The target is a ketosteroid isomerase-like protein from Actinomycetes.

Target sequence: MAERPEDVAPVFADRFNSGDPAAVAELYEEGAVFVPSPGTPLTGADAHAANARFMALGLPIKVAPRHVYTSGDLALLIVDWVIEGEAAEGPVRVEGTATDVARRGPDGRWRYVLDNPSGTAASGA

Starting minibinder sequence: SKKEEIKKEIKRLKNLIERALEIFRYMREDGEVDEDIKRSAKQVLILLISNAAEEIEELEEILK

Folding the sequences together gives this model.
Amino acid sequence: MAERPEDVAPVFADRFNSGDPAAVAELYEEGAVFVPSPGTPLTGADAHAANARFMALGLPIKVAPRHVYTSGDLALLIVDWVIEGEAAEGPVRVEGTATDVARRGPDGRWRYVLDNPSGTAASGA
Amino acid sequence: SKKEEIKKEIKRLKNLIERALEIFRYMREDGEVDEDIKRSAKQVLILLISNAAEEIEELEEILK
Repeated sequence: MAERPEDVAPVFADRFNSGDPAAVAELYEEGAVFVPSPGTPLTGADAHAANARFMALGLPIKVAPRHVYTSGDLALLIVDWVIEGEAAEGPVRVEGTATDVARRGPDGRWRYVLDNPSGTAASGA
Repeated sequence: SKKEEIKKEIKRLKNLIERALEIFRYMREDGEVDEDIKRSAKQVLILLISNAAEEIEELEEILK
């Protein structure tokens, strides 16, 4: 689990790359919002299913945290990420810059409350 | 009690709103952040605040 807000993305990547969806789900608060595309927030099983589709590619994720803004028990995380490699149907590259929100729980661990993986994808710039 | 748990959740949601507003101010004033990132972060923080505010209203109605 992440003990500091800057640890959330690296821990996510390690668990994602282990291929264990339950281990990844532990990084999310109950009721956490997942936004796979602008204007389509998901929660609960729908959110986990959307995340699992990224994992089903069977390719590793690399993350590069750019900015972490913390106020008390809340943090905004700006993280570059890429999933790439050779899949059965040919080469794959999926990438983006996430704007995520994490919160420190009563156990001292930081978890996502909002996961917005494509929120800074170029939109006409 | 159920009422005490609801009051605790309202306090948590109010704190979340305060923290989100402070983070927005920090991020807005950061010259190293490009405008696409600021726009996306603003939308995320507004969504978070809006959801929290709606939940607070629902919980307060239950307490009536």

All structures and binding outcomes described here were computed, not measured.

Due to the binder swaps N15K/R19T/M27W, the predicted interaction was severely undermined, and the starting design remained the reference. In the binder's first helix, N15 had hydrogen-bonded to target D73, R19 had hydrogen-bonded to target S71 and leaned on target L74, and M27 had rested against target Y69 and L76. The mutant could not be placed reliably, so lost hydrogen bonds and crowding by tryptophan were only possible causes.

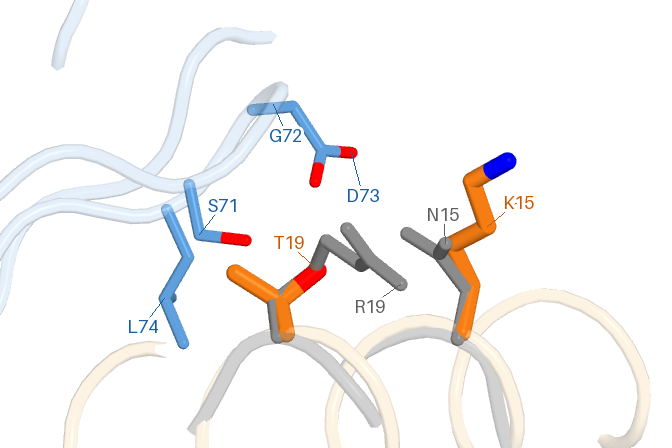
R19T and N15K laid onto the reference pose near target S71, D73 and L74, with old side chains gray, new ones orange and target residues blue. The close-ups each come from a single predicted structure, whose polar contacts are dashed; the discussion ignores those that don't recur across predictions.

R19M/I23S/D30P was evaluated for its effect on binding, and the prediction was strongly unfavorable. Binder I23 had nestled among target Y69, S71, L74, A75 and L76, while D30, in the binder's loop, had hydrogen-bonded to target Y69. No dependable pose emerged. Serine would cover little of that strand surface, and neither methionine nor proline could replace the polar groups removed, so any of the swaps may have contributed.

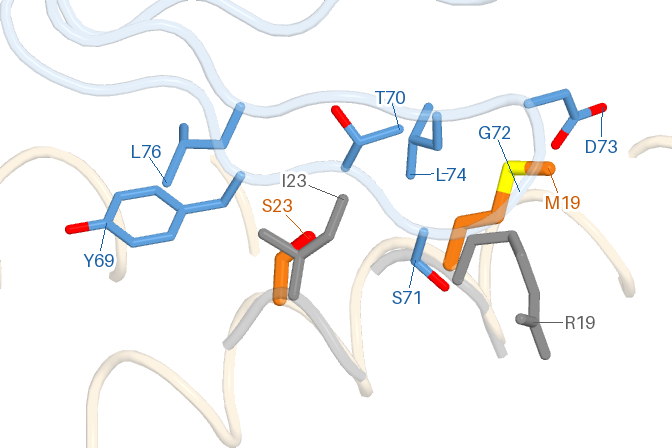
I23S and R19M laid onto the reference pose near target Y69, S71, L74 and L76.

Should L13D be made, the calculation indicated, recognition of the target would improve. Neither leucine nor aspartate at this first-helix position touched the target consistently. Elsewhere, binder R12 gained a salt bridge to target E29, and binder S40 and L48 settled against target T99 and V113, respectively. The benefit was presumably indirect, perhaps a small shift in how the helices sat. This mutant became the reference.

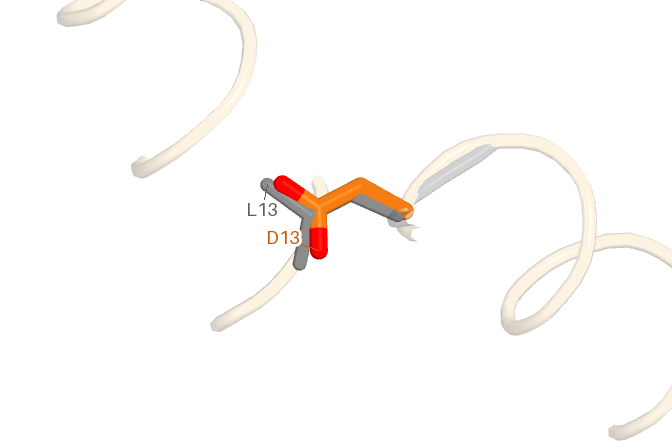
L13D, with no target residue close enough to be drawn.

When R12I/D30R/N51L was introduced, the modelled complex was much weaker. Binder I12 could not keep the salt bridge to target E29, and binder R30 lay against target Y69 without the former hydrogen bond. In the second helix, position 51 lost a glancing contact with target V33. The missing polar links may have outweighed new contacts, including a hydrogen bond from binder E32 to target H67.

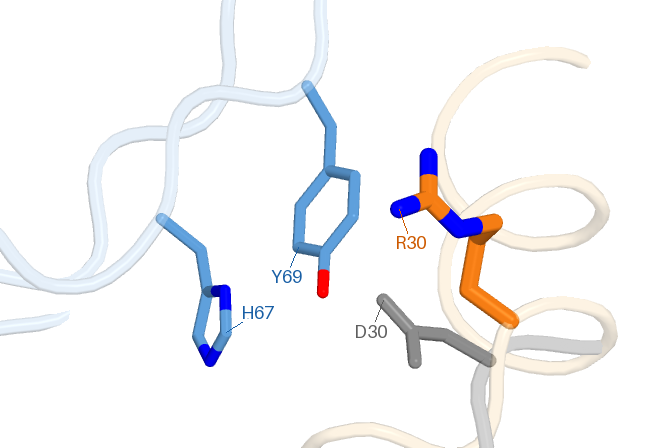
D30R beside target H67 and Y69.

L16M had essentially no effect on predicted binding and was not kept. Leucine and methionine both lay against target L74, suggesting that either hydrophobic side chain suited this first-helix position.

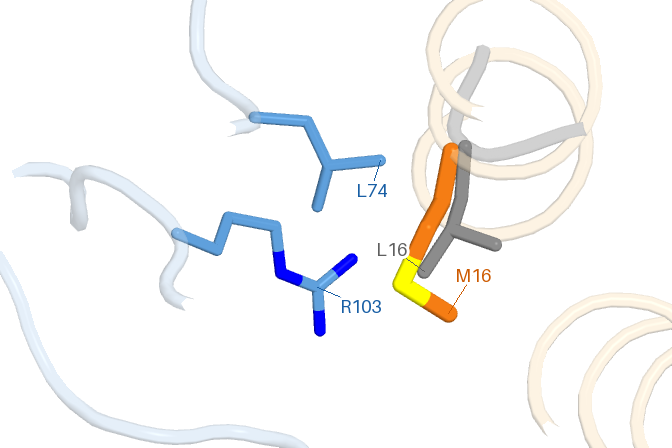
L16M beside target L74 and R103.

Carrying R12E/L16K/I23Y, the binder was expected to be greatly impaired in binding relative to the reference. Its placement was uncertain, leaving only the old contacts as a guide. Glutamate reversed the charge that had paired with target E29, lysine brought a charge to the hydrophobic contact with target L74, and tyrosine may have been too large for the space binder I23 had filled.

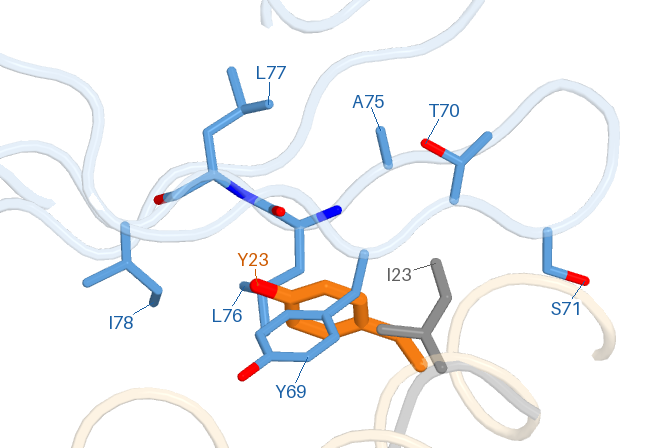
I23Y laid onto the reference pose near target Y69, S71, A75 and L76.

With Y26Q, the predicted interaction was largely undisturbed, and the reference stood. Binder Y26 had only grazed target Y69 and T70. Glutamine formed a hydrogen bond to the backbone of target T70, but binder E22, a helical turn away, lost its bond to target S71. The gain and loss plausibly cancelled.

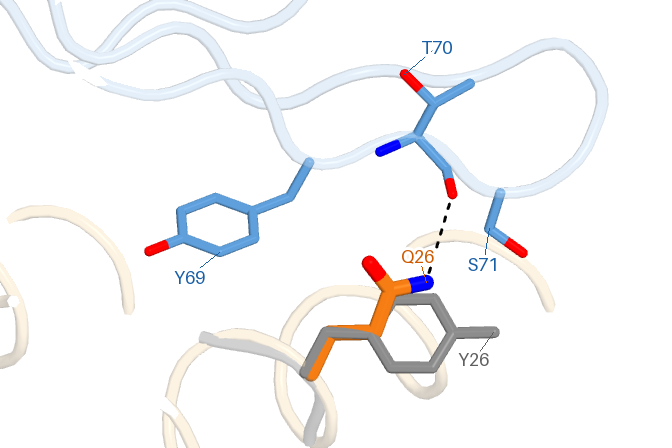
Y26Q beside target Y69, T70 and S71.

L16M/M27V/S40G was assessed for its effect on binding, and the computed verdict was favorable. Binder M16 kept the contact with target L74 and also reached target R103, while the shorter V27 retained target Y69 but gave up target L76. In the binder's second helix, S40 had hydrogen-bonded to target T99, N116 and the backbone of G119, whereas glycine only skimmed this surface.

Nearby, binder R39 gained a hydrogen bond to the backbone of target T120, and binder V44 added contacts with target T99 and V101, although binder A41 and L48 parted from target L76 and V113, respectively. Removing the serine side chain may have let the helix settle closer, but no single swap could be credited. All three joined L13D in the new reference.

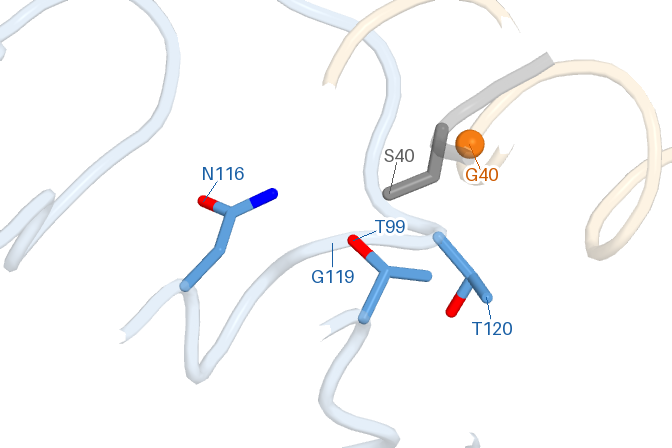
S40G beside target T99, N116, G119 and T120.

Were R19M/E22N/V33P made, recognition of the target was predicted to deteriorate sharply. Binder R19 and E22 had both hydrogen-bonded to target S71, and binder V33 had rested on target H67. With no trustworthy pose, the cause stayed open: the swaps may have dismantled the polar pairing, and proline may have distorted the binder's loop.

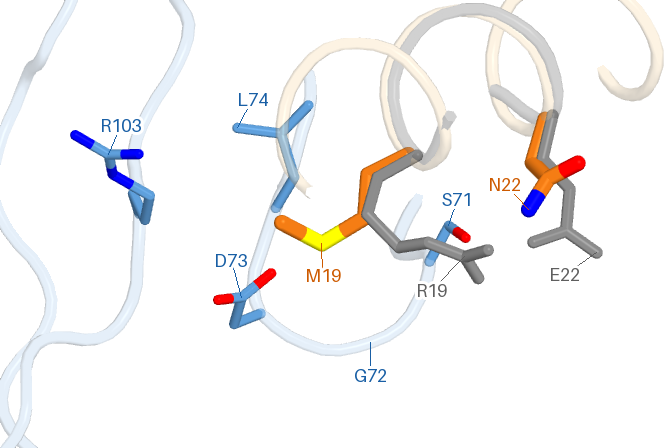
R19M and E22N laid onto the reference pose near target S71, D73 and L74.

When D30M was introduced alone, the modelled complex was weaker. Methionine still lay against target Y69 but lacked aspartate's hydrogen bond to it. A carboxylate is a good partner for a tyrosine hydroxyl, so the bond appeared to matter beyond simple contact, consistent with the earlier mutant containing D30R.

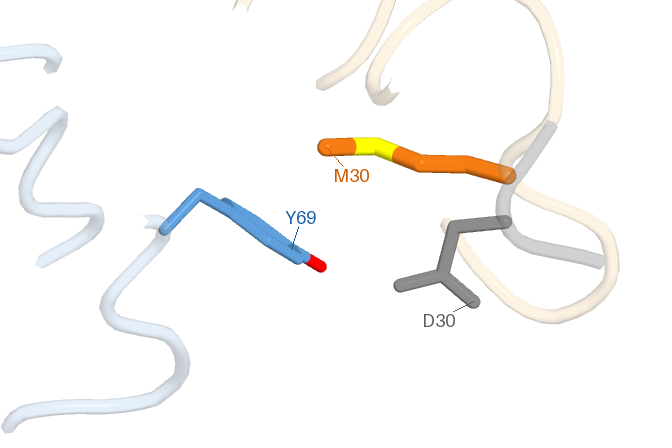
D30M beside target Y69.

R19T/G40H/L47M greatly weakened predicted binding. Binder T19 still touched target S71 and L74 but made no hydrogen bond, binder H40 pressed on target T99, and binder M47 met target L114 as leucine had. The hydrogen bonds from binder N15 to target D73 and from binder R39 to target T120 vanished, as did the contact of binder I23 with target Y69. A shorter reach at 19 and added bulk at 40 may have unsettled both helices.

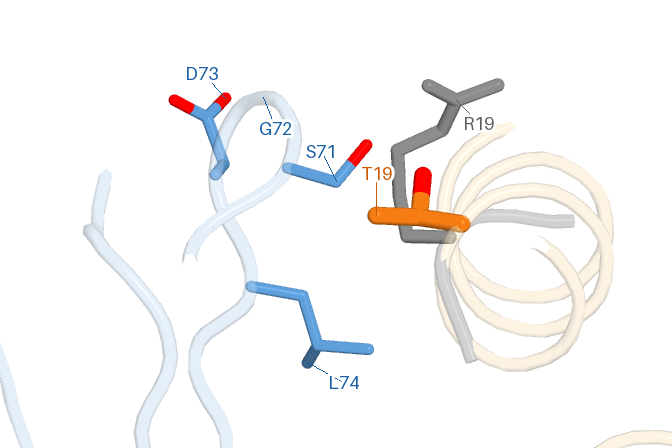
R19T beside target S71, G72, D73 and L74.

Carrying I37F, the binder was predicted to bind far less well than the reference. Isoleucine, early in the second helix, had sat against target I78, and phenylalanine reached target R66, H67 and T120 as well. Yet binder R39 lost its bond to the target T120 backbone, and binder L48 left target L114. The ring probably won its extra contacts by wedging the helix out of position.

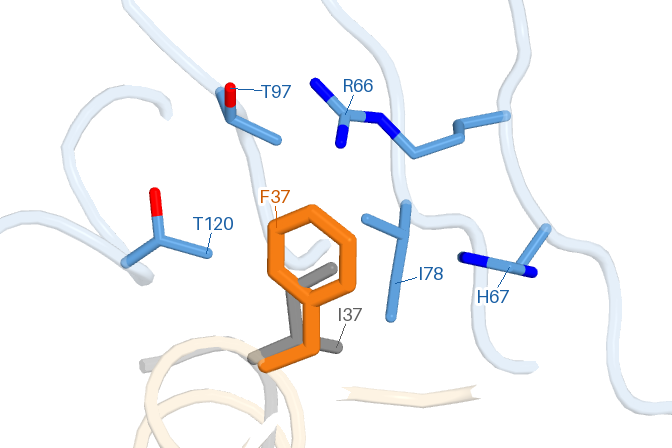
I37F among target R66, H67, I78 and T120.

Due to V27A/D30A/V33M, the computed interaction was badly undermined. Binder A27 lost target Y69 and only brushed target L76, while binder A30 touched that tyrosine without a hydrogen bond. Binder M33 spread from target H67 onto Y69, and binder E32 engaged both, but binder R39 and V44 lost their links to target T120 and N116, respectively. The rearranged loop contacts apparently could not make up for these losses.

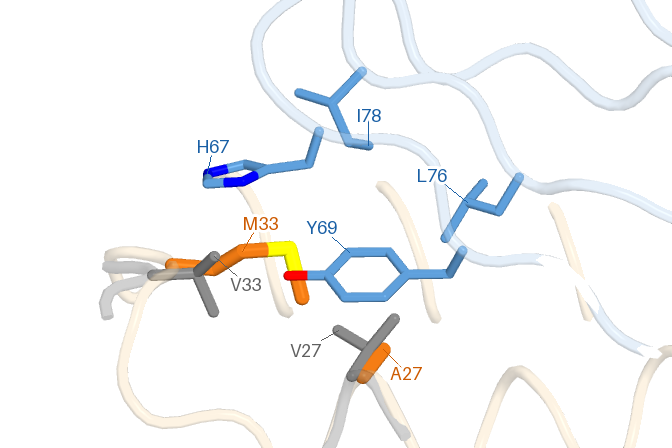
V33M and V27A near target H67, Y69, L76 and I78.

M16W/A20V/V44Y was evaluated for binding, and the prediction was heavily unfavorable. Binder M16 had lain on target L74 and R103, binder A20 had just reached target L74, and binder V44 had fitted among target T99, V101, L114 and N116. Every swap added bulk, making overcrowding a reasonable guess, though no reliable pose was available to support it.

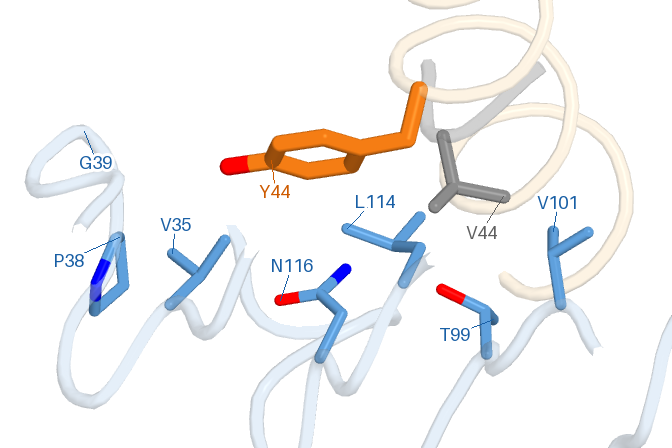
V44Y laid onto the reference pose near target T99, V101, L114 and N116.

Should Y26Q be made in the updated reference, recognition was expected to continue almost unaltered. Glutamine again bonded to the backbone of target T70 as binder E22 lost its bond to target S71, and binder M16 also slipped off target R103. The exchange again seemed roughly even, and the swap was not adopted.

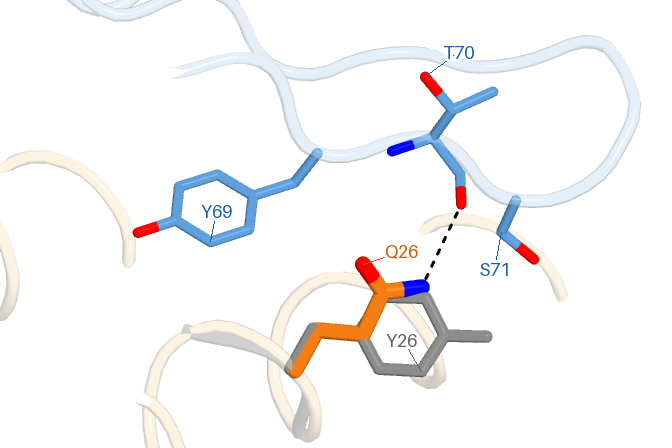
Y26Q near target Y69, T70 and S71.

When E22H/R39E/L45A was introduced, the predicted complex was weaker. Binder H22 made only faint contact with target S71 in place of a hydrogen bond. Binder E39, unlike arginine, had no side-chain donor for the backbone of target T120. Binder A45 lost a marginal contact with target L76, and binder V44 drew away from target V101. The missing hydrogen bonds were likely contributors, though neither was isolated.

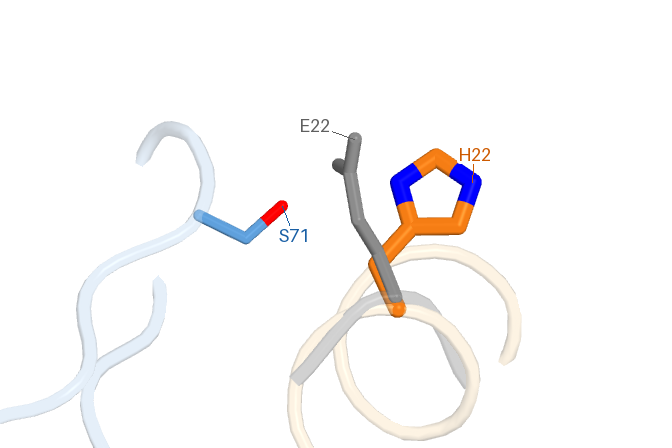
E22H beside target S71.

R12Q/E22S/V44H severely weakened computed binding. Binder position 12 only grazed target R103 before and after, and the short S22 lost the hydrogen bond to target S71. Binder H44 formed hydrogen bonds to target T99 and N116 but no longer met target V101, while binder L48 lost target L114. New polar bonds seemingly did not compensate for valine's snug fit and the other losses.

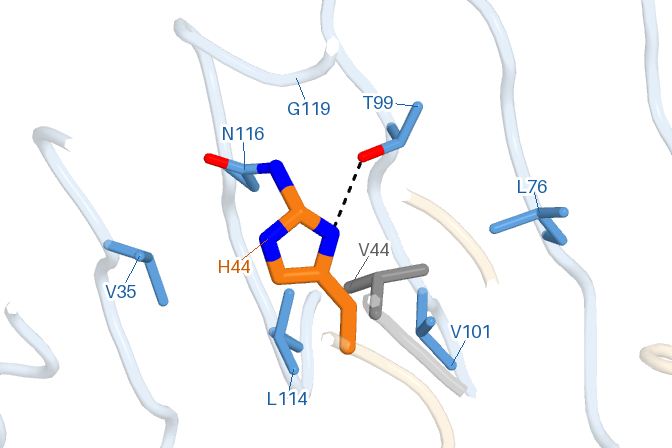
V44H among target T99, V101, L114 and N116.

The best design overall carried L13D/L16M/M27V/S40G and was predicted to bind far better than the start, with a confidently modelled interface.

Final sequence: SKKEEIKKEIKRDKNMIERALEIFRYVREDGEVDEDIKRGAKQVLILLISNAAEEIEELEEILK

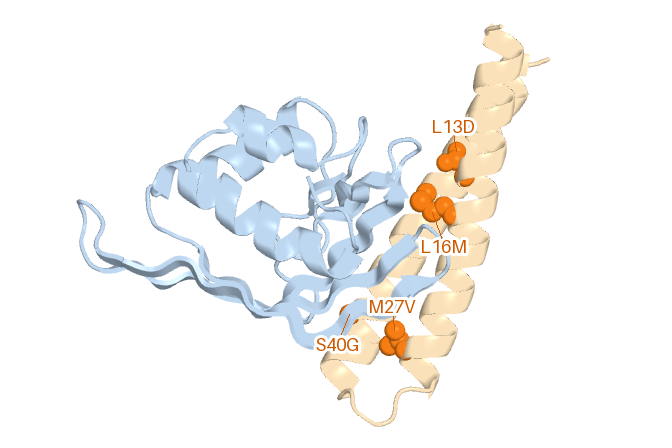
The final complex, with the target pale blue, the binder pale orange and side chains differing from the start as orange spheres.

For this target, the predictions favored modestly sized hydrophobic side chains laid across its strands. On the binder's first helix, I23 covered the target patch around Y69, L74 and L76, flanked by binder M16 and V27. On the second, I37 met target I78, V44 fitted among target T99, V101, L114 and N116, and binder L47 and L48 covered target L114. Glycine at binder position 40 belonged to a favorable combination, and aspartate at 13 helped without steady target contact.

Around this core, the predictions favored polar side chains able to reach their partners: binder N15 for target D73, binder R19 and E22 for target S71, binder D30 for target Y69, and binder R39 for the backbone of target T120. Single swaps argued most directly against giving up the hydrogen bond at binder position 30 or placing an aromatic ring at 37. Combined swaps also suggested avoiding bulk at 40 and 44 and leaving binder R19 and I23 in place. Extra contacts alone did not ensure better predicted binding, especially when established ones were displaced.